Mutating a minibinder against methyltransferase D

An arginine stands out at this site on ribosomal RNA small subunit methyltransferase D, from a Gammaproteobacteria bacterium. It sits in a loop rich in nonpolar side chains, while several acidic residues lie elsewhere in the site. All structures and outcomes described here came from computation, and none from experiment.

Target sequence: MWRHRKVSFPSHFNIRPSPDRVRETLFNWLQGDIAGRRCLEPFAGSGILSFEALSRGAALVTLSETVPEVVSSLKAEADKLGALASNYDIRLTDGYALLKAPPRLTDLVFLDPPFAEARFDELFELLSAEERYPAHLLVYVESAAALPEPSYASFGFEPIKQKQAGRVTFALFARCA

Starting binder: MSEVSKLLAEIREVVKEIGDEKELPLYIMIYIYFRKEPDVEFAEEQLRKALKYFKEVLKKKQQ

Predicted complex (target, then binder):
Amino acid sequence: MWRHRKVSFPSHFNIRPSPDRVRETLFNWLQGDIAGRRCLEPFAGSGILSFEALSRGAALVTLSETVPEVVSSLKAEADKLGALASNYDIRLTDGYALLKAPPRLTDLVFLDPPFAEARFDELFELLSAEERYPAHLLVYVESAAALPEPSYASFGFEPIKQKQAGRVTFALFARCA
Amino acid sequence: MSEVSKLLAEIREVVKEIGDEKELPLYIMIYIYFRKEPDVEFAEEQLRKALKYFKEVLKKKQQ
Repeated sequence: MWRHRKVSFPSHFNIRPSPDRVRETLFNWLQGDIAGRRCLEPFAGSGILSFEALSRGAALVTLSETVPEVVSSLKAEADKLGALASNYDIRLTDGYALLKAPPRLTDLVFLDPPFAEARFDELFELLSAEERYPAHLLVYVESAAALPEPSYASFGFEPIKQKQAGRVTFALFARCA
Repeated sequence: MSEVSKLLAEIREVVKEIGDEKELPLYIMIYIYFRKEPDVEFAEEQLRKALKYFKEVLKKKQQ
């Protein structure tokens, strides 16, 4: 959520409104599937997807960020929301490292890397490892423009839901049967 | 390293040098928002404006 400005900024300094519609769409897709899930958000940012998942009954959310101040902000937000300490884990670590060593039985991943640094081939390769991620794994992706088709298809994932909102495409992936 | 990532890192360093905890929430908001902005050219433009703003704050504090 956009917070009050504390300092004078030029009035034309723009942050485009975060589309609440994207979050609503995702959790409509996950309706009936979110309770009890063990979620991973390796490029957490605000953590809003993980905190929404918790509010809807996710059993565990594990979040990572690489900036200490953002990690502190995430911990403060979890505290403010009254989240039970046993239901979340917020780590100062690289998201690729977290994906290589996820909590046991991680079965939902929110994959929203910084658009300029997204290496979707590597990300889907990491997620394809059945010794790390179960067969019922769901992967949520936000992508600028087009979905990273060669990446997901090459590693046995297919979109089961997708939608475009403005310049962002978002999709839910499952393993191919 | 992308230009967005370079600008965010540079802004962080200036905000740390300012040392005023009042600027930190603004930096965090900028980081969260712009690392995920799909319009890269728009993000770069806004981050350059933000960097200029923080450099002016630092300059005034050092006077």

The 63-residue binder had three helices, with the second making most of the contacts. Each design was compared with the parent sequence, meaning the best one so far. Mutated residues always belong to the binder.

The first design, L24E, replaced a leucine in helix 2 that rested against target Glu69. It was a far poorer predicted binder, with no reliable pose. In this sequence, leucine may have helped seat the helix beside the acidic target residue.

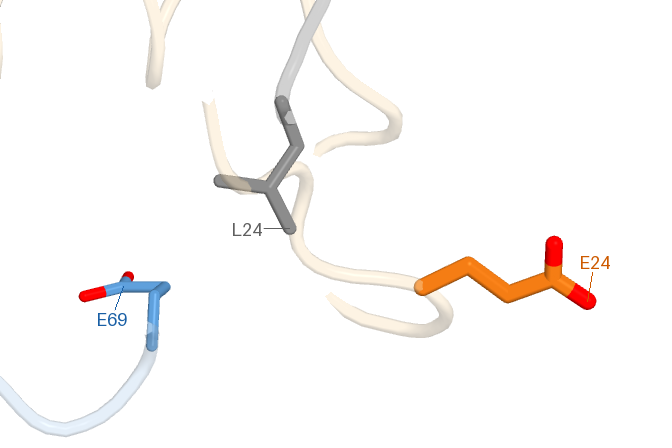
L24E near target Glu69, overlaid on the parent's pose, with the old side chain gray, the new one orange and the target blue. Throughout, dashed lines are the polar contacts of just the one model drawn; only those that persist from model to model count as bonds in the text.

One turn along, I28Q changed an isoleucine that also touched target Glu69. The result was a poorer predicted binder that could not be placed with confidence. A polar amide probably substituted badly for the branched hydrocarbon.

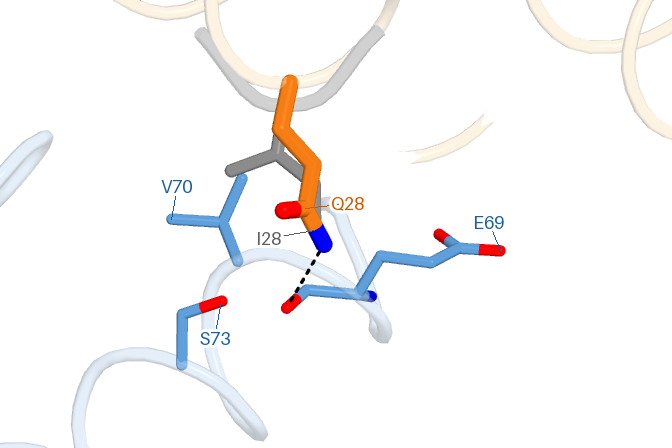
I28Q with target Glu69, Val70 and Ser73.

F34G removed a helix 2 ring that lay against target Ile15. This made a better predicted binder and became the parent sequence. Gly34 had no lasting contact, and binder Ile28 and Tyr33 lost contacts with target Glu69 and Arg16, respectively. Those losses do not explain the gain, although the ring may have crowded the target loop.

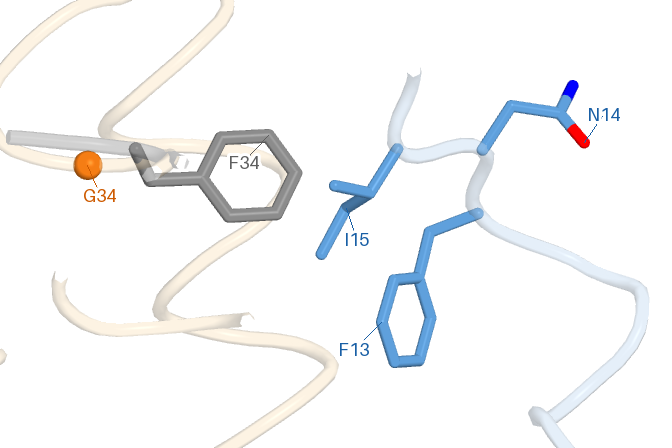
F34G with target Phe13, Asn14 and Ile15.

Next came S2K/K16Y/K36F. Ser2 had hydrogen-bonded to target Glu117, Lys16 had grazed target Glu69, and Lys36, in the loop after helix 2, had formed a salt bridge with target Asp112. The combination was a much poorer predicted binder, lacking a dependable pose. Losing polar partners for the target's carboxylates was a plausible cause, but no single mutation could be blamed.

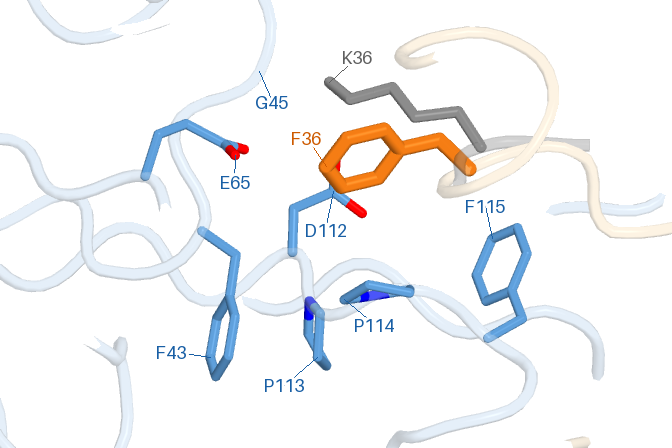
K36F and its target surroundings, including Asp112 and Pro114.

In M1Q/Y27E/E37G, Tyr27 of helix 2 had covered target Val67, while loop residues Met1 and Glu37 had only brushed target Glu117 and Phe115. A far poorer predicted binder emerged, its placement uncertain. Exchanging an aromatic ring for a charge beside a valine may have cost nonpolar packing, and glycine may have loosened the loop.

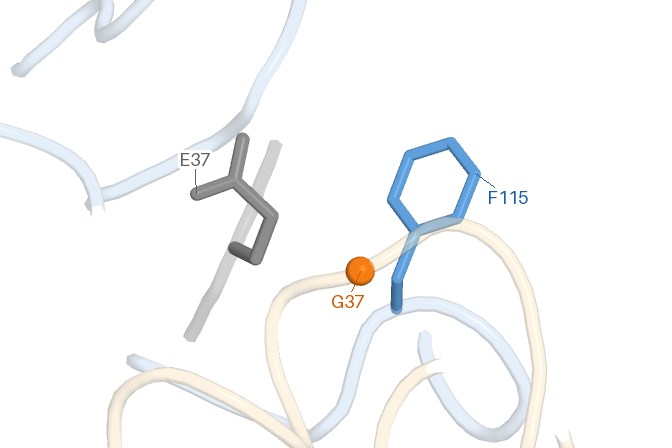
E37G beside target Phe115.

E37D shortened that same glutamate, with its marginal contact to target Phe115, by one methylene. The design was a better predicted binder and was carried forward. Asp37 formed a salt bridge with target Arg16, and neighboring binder Lys36 gained a hydrogen bond to the backbone of target Asp112, though some other contacts disappeared. The shorter side chain probably positioned its charge more suitably.

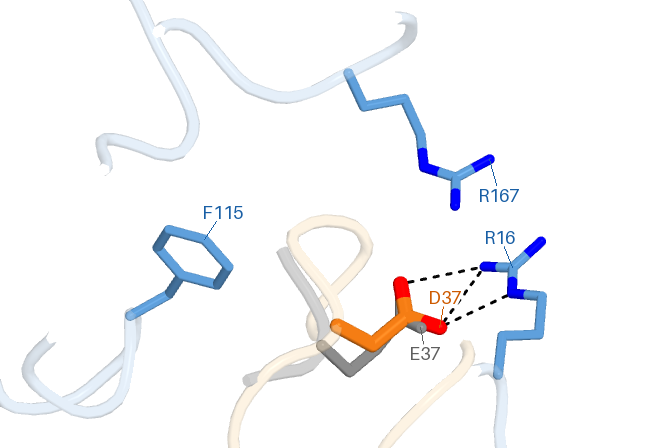
E37D with target Arg16, Phe115 and Arg167.

L24E/I30V/D37P altered the leucine on target Glu69, an isoleucine nestled among target Phe9, Phe13 and Ile15, and the aspartate paired with target Arg16. This was a far poorer predicted binder, and no trustworthy pose was found. Proline cannot form a salt bridge and restricts the backbone, either of which could have contributed.

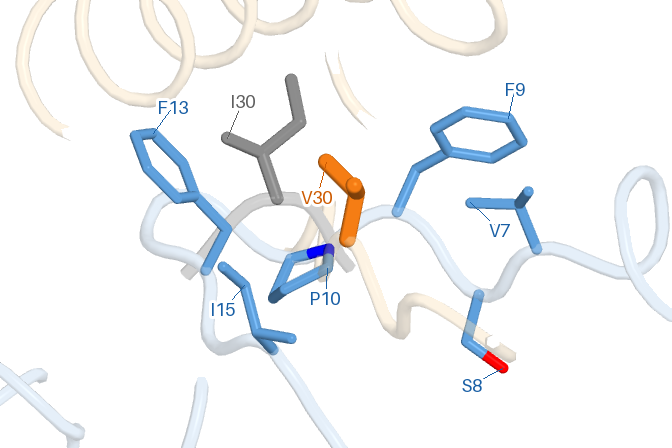
I30V with the target loop that includes Phe9, Phe13 and Ile15.

L26M/I28H/G34N lay entirely within helix 2, where Leu26 had met target Pro10, Ile28 had met target Glu69 and Ser73, and Gly34 had scarcely reached target Ile15. Together they gave a much poorer predicted binder with an unresolved pose. Histidine in place of Ile28 and renewed bulk at position 34 were both possible causes.

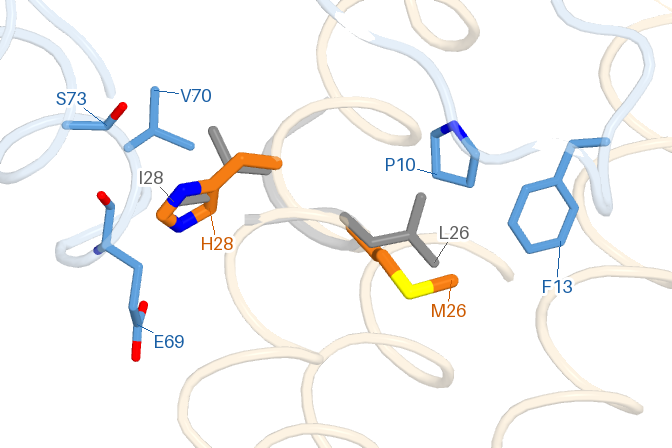
L26M and I28H with target Pro10, Phe13, Glu69, Val70 and Ser73.

R35M/F42A/Y53F changed Arg35, salt-bridged to target Glu65, and two helix 3 aromatics: Phe42, against target Asn14 and Arg16, and Tyr53, against target His12 and Phe13. The outcome was a far poorer predicted binder without a credible pose. Removing a charge and a large packing surface together probably mattered, though their effects could not be separated.

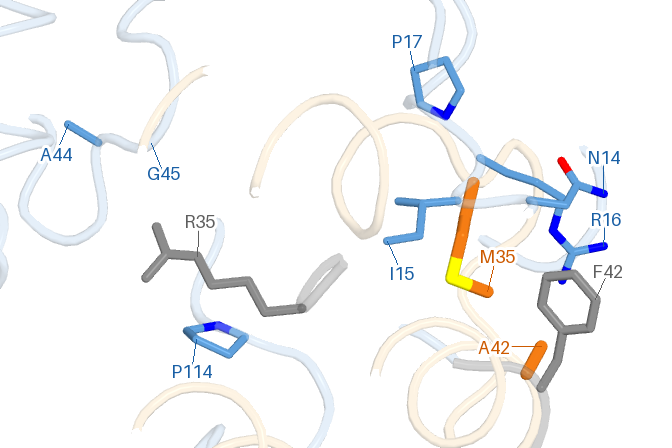
R35M and F42A, overlaid on the parent's pose, near target Asn14, Arg16 and Pro114.

R12K exchanged one positive residue for another in helix 1, where Arg12 had lain on target Val67 and paired with target Glu69. It proved a far poorer predicted binder. Lys12 made no salt bridge and hardly reached the valine, suggesting that arginine's length and broad guanidinium group mattered beyond charge alone.

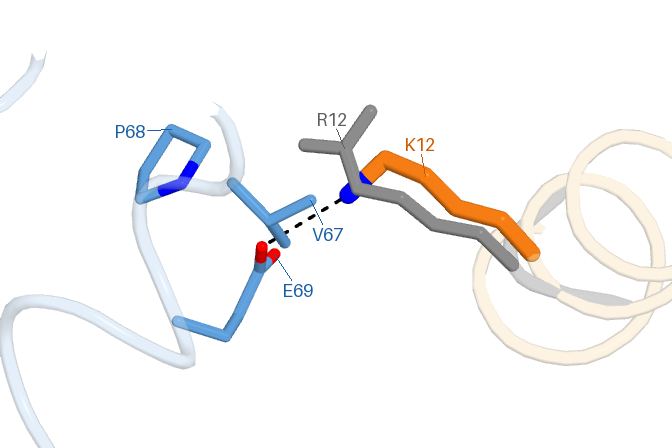
R12K with target Val67, Pro68 and Glu69.

R12A/L24F/P38E changed two partners of target Glu69, along with a loop proline tucked among target Phe115, Ala144, Arg167 and Val168. This too was a much poorer predicted binder, with no firm placement. Losing Arg12 might have sufficed, but a carboxylate also seemed ill suited to the proline's largely nonpolar pocket.

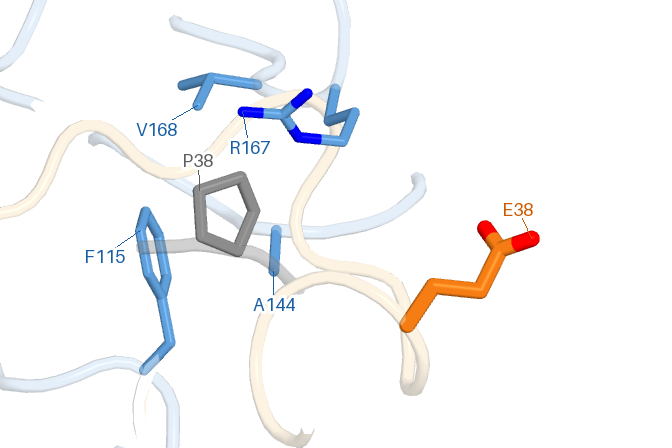
P38E, overlaid on the parent's pose, among target Phe115, Ala144, Arg167 and Val168.

L24Q put a neutral amide in place of the leucine touching target Glu69. The variant was a far poorer predicted binder, and its pose was unreliable. Because glutamine is uncharged, repulsion alone seemed an inadequate account of this position's sensitivity.

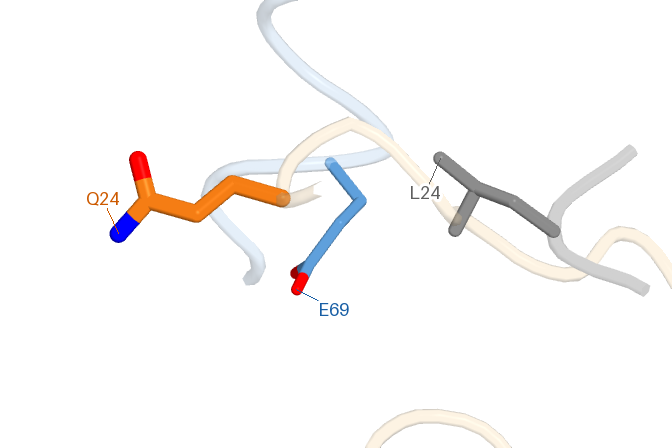
L24Q, overlaid on the parent's pose, beside target Glu69.

In E13Q/Y33V/D37E, Glu13 had made no regular target contact, Tyr33 had touched target Val7 and Pro17, and Asp37 had paired with target Arg16. The design was a comparable predicted binder, so the parent sequence stayed. Val33 met target Phe13, Ile15 and Pro17, while Glu37 touched target Ile15 without forming the salt bridge. New nonpolar packing may have offset the lost charge pair.

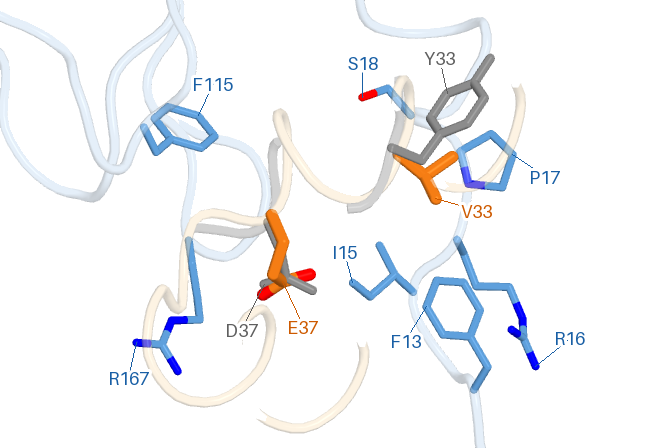
Y33V and D37E near target Phe13, Ile15, Arg16 and Pro17.

S2Y/D39K/A50F replaced the serine bonded to target Glu117, a loop aspartate at the fringe of target Arg16 and Arg167, and a helix 3 alanine against target Phe13. It yielded a far poorer predicted binder that could not be reliably positioned. Lost hydrogen bonds, a lysine near arginines, or crowding at position 50 could each have contributed.

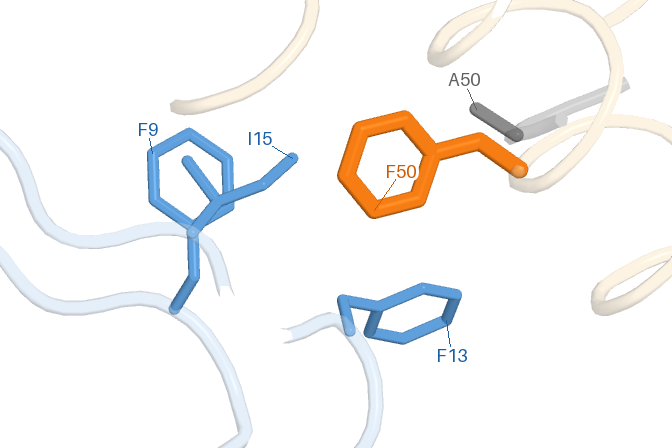
A50F with target Phe9, Phe13 and Ile15.

E23M/L24E/I30V combined three helix 2 mutations. Glu23 had no persistent target contact, Leu24 touched target Glu69, and Ile30 lay among target Phe9, Phe13 and Ile15. The result was a better predicted binder, which became the parent sequence. Met23 stayed clear of the target, Val30 kept the same partners, and Glu24 sat against target Glu69 despite their like charges. Binder Val4 and Val40 gained contact with target Ala116, and Arg35 regained a backbone hydrogen bond to target Phe115.

These contacts did not fully explain the gain. Removing the charge at position 23 may have made one at 24 tolerable, but E23M was never tested alone. The earlier design containing L24E/I30V had carried D37P instead, a reminder that mutations act in context.

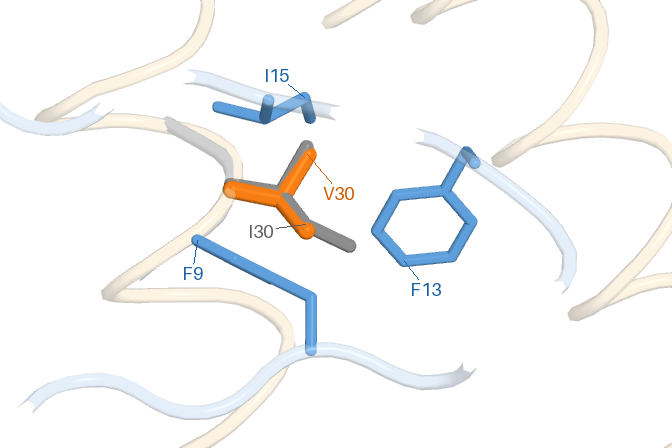
I30V among target Phe9, Phe13 and Ile15.

In M1F/I28L/R35V, Met1 had skimmed target Glu117, Ile28 had touched target Glu69, and Arg35 had paired with target Glu65 while resting on target Pro114. This was a much poorer predicted binder. Phe1 made no stable contact, Leu28 added target Val70, and Val35 retained the packing and backbone hydrogen bond but lost the salt bridge. That loss probably contributed, alongside any effects of the other mutations.

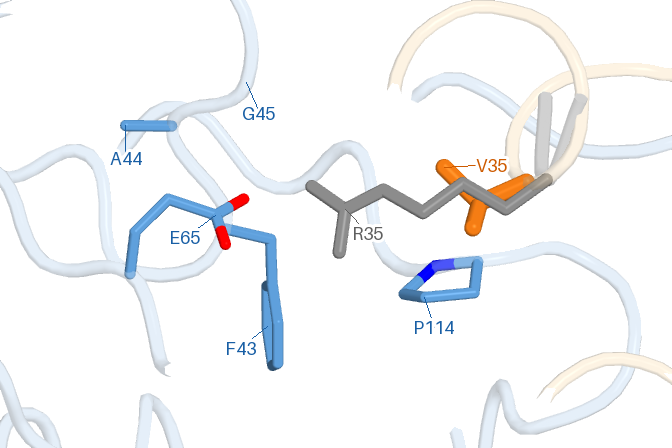
R35V near target Glu65 and Pro114.

P38M replaced the proline cradled by target Phe115, Ala144, Arg167 and Val168, and produced a poorer predicted binder. Met38 kept Phe115 and Val168 and reached target Ser143, but left the other two. Proline's compact ring probably both fitted the pocket and steadied the binder's loop.

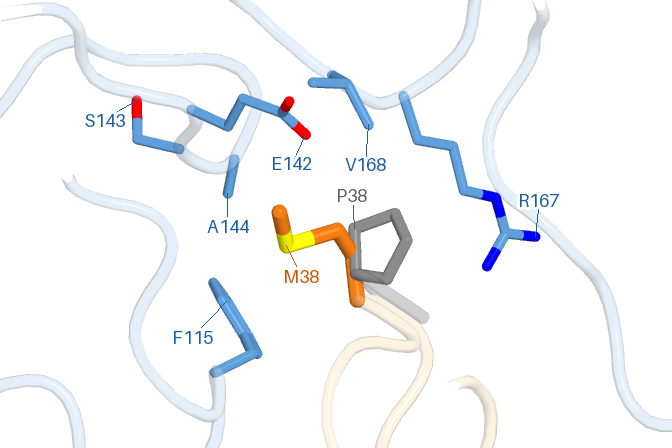
P38M with target Phe115, Ser143, Ala144, Arg167 and Val168.

R35G removed the side chain that joined target Glu65 and Pro114. On its own, it made a poorer predicted binder. Gly35 preserved only the backbone hydrogen bond to target Phe115, so the arginine side chain appeared to contribute in its own right. The smaller setback than with M1F/I28L/R35V suggested that the missing salt bridge was only part of that earlier result.

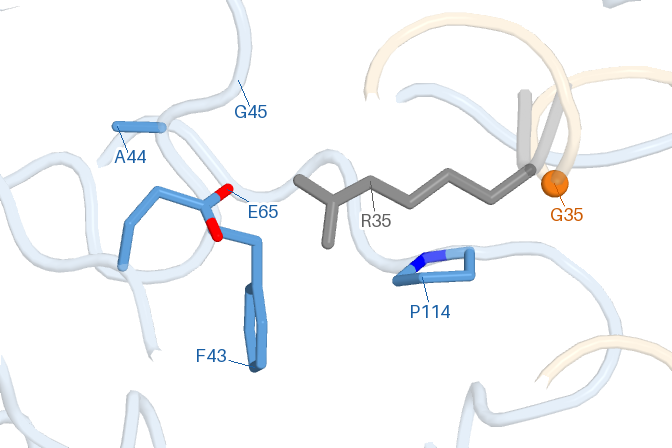
R35G near target Glu65 and Pro114.

The best design overall carried E23M/L24E/I30V/F34G/E37D. It was a far better predicted binder than the start, with a confidently modelled interface.

Final binder: MSEVSKLLAEIREVVKEIGDEKMEPLYIMVYIYGRKDPDVEFAEEQLRKALKYFKEVLKKKQQ

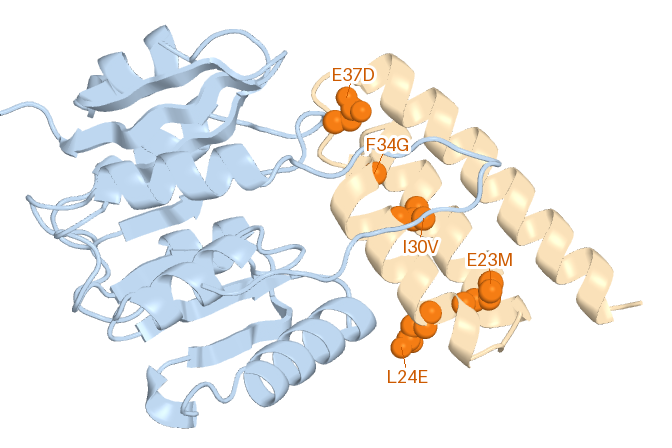
The final complex, with the target pale blue, the binder pale orange and side chains differing from the start as orange spheres.

For this target, the predictions favored well-placed charges around a nonpolar center. Binder Arg12 and Arg35 paired with target Glu69 and Glu65, and Asp37 with target Arg16. Binder Lys36 and Ser2 served target Asp112 and Glu117, though neither was tested alone. Packing favored isoleucine at binder position 28, proline at 38 and glycine over phenylalanine at 34. A branched hydrophobic residue at 30 and aromatics at 42 and 53 covered the target loop from Phe9 to Arg16.

The predictions argued against shortening or neutralizing the two arginines, placing a polar residue at 28, or putting a long, flexible one at 38. Position 24 depended on context: polar replacements fared badly alone, and glutamate was accommodated only alongside Met23 and Val30.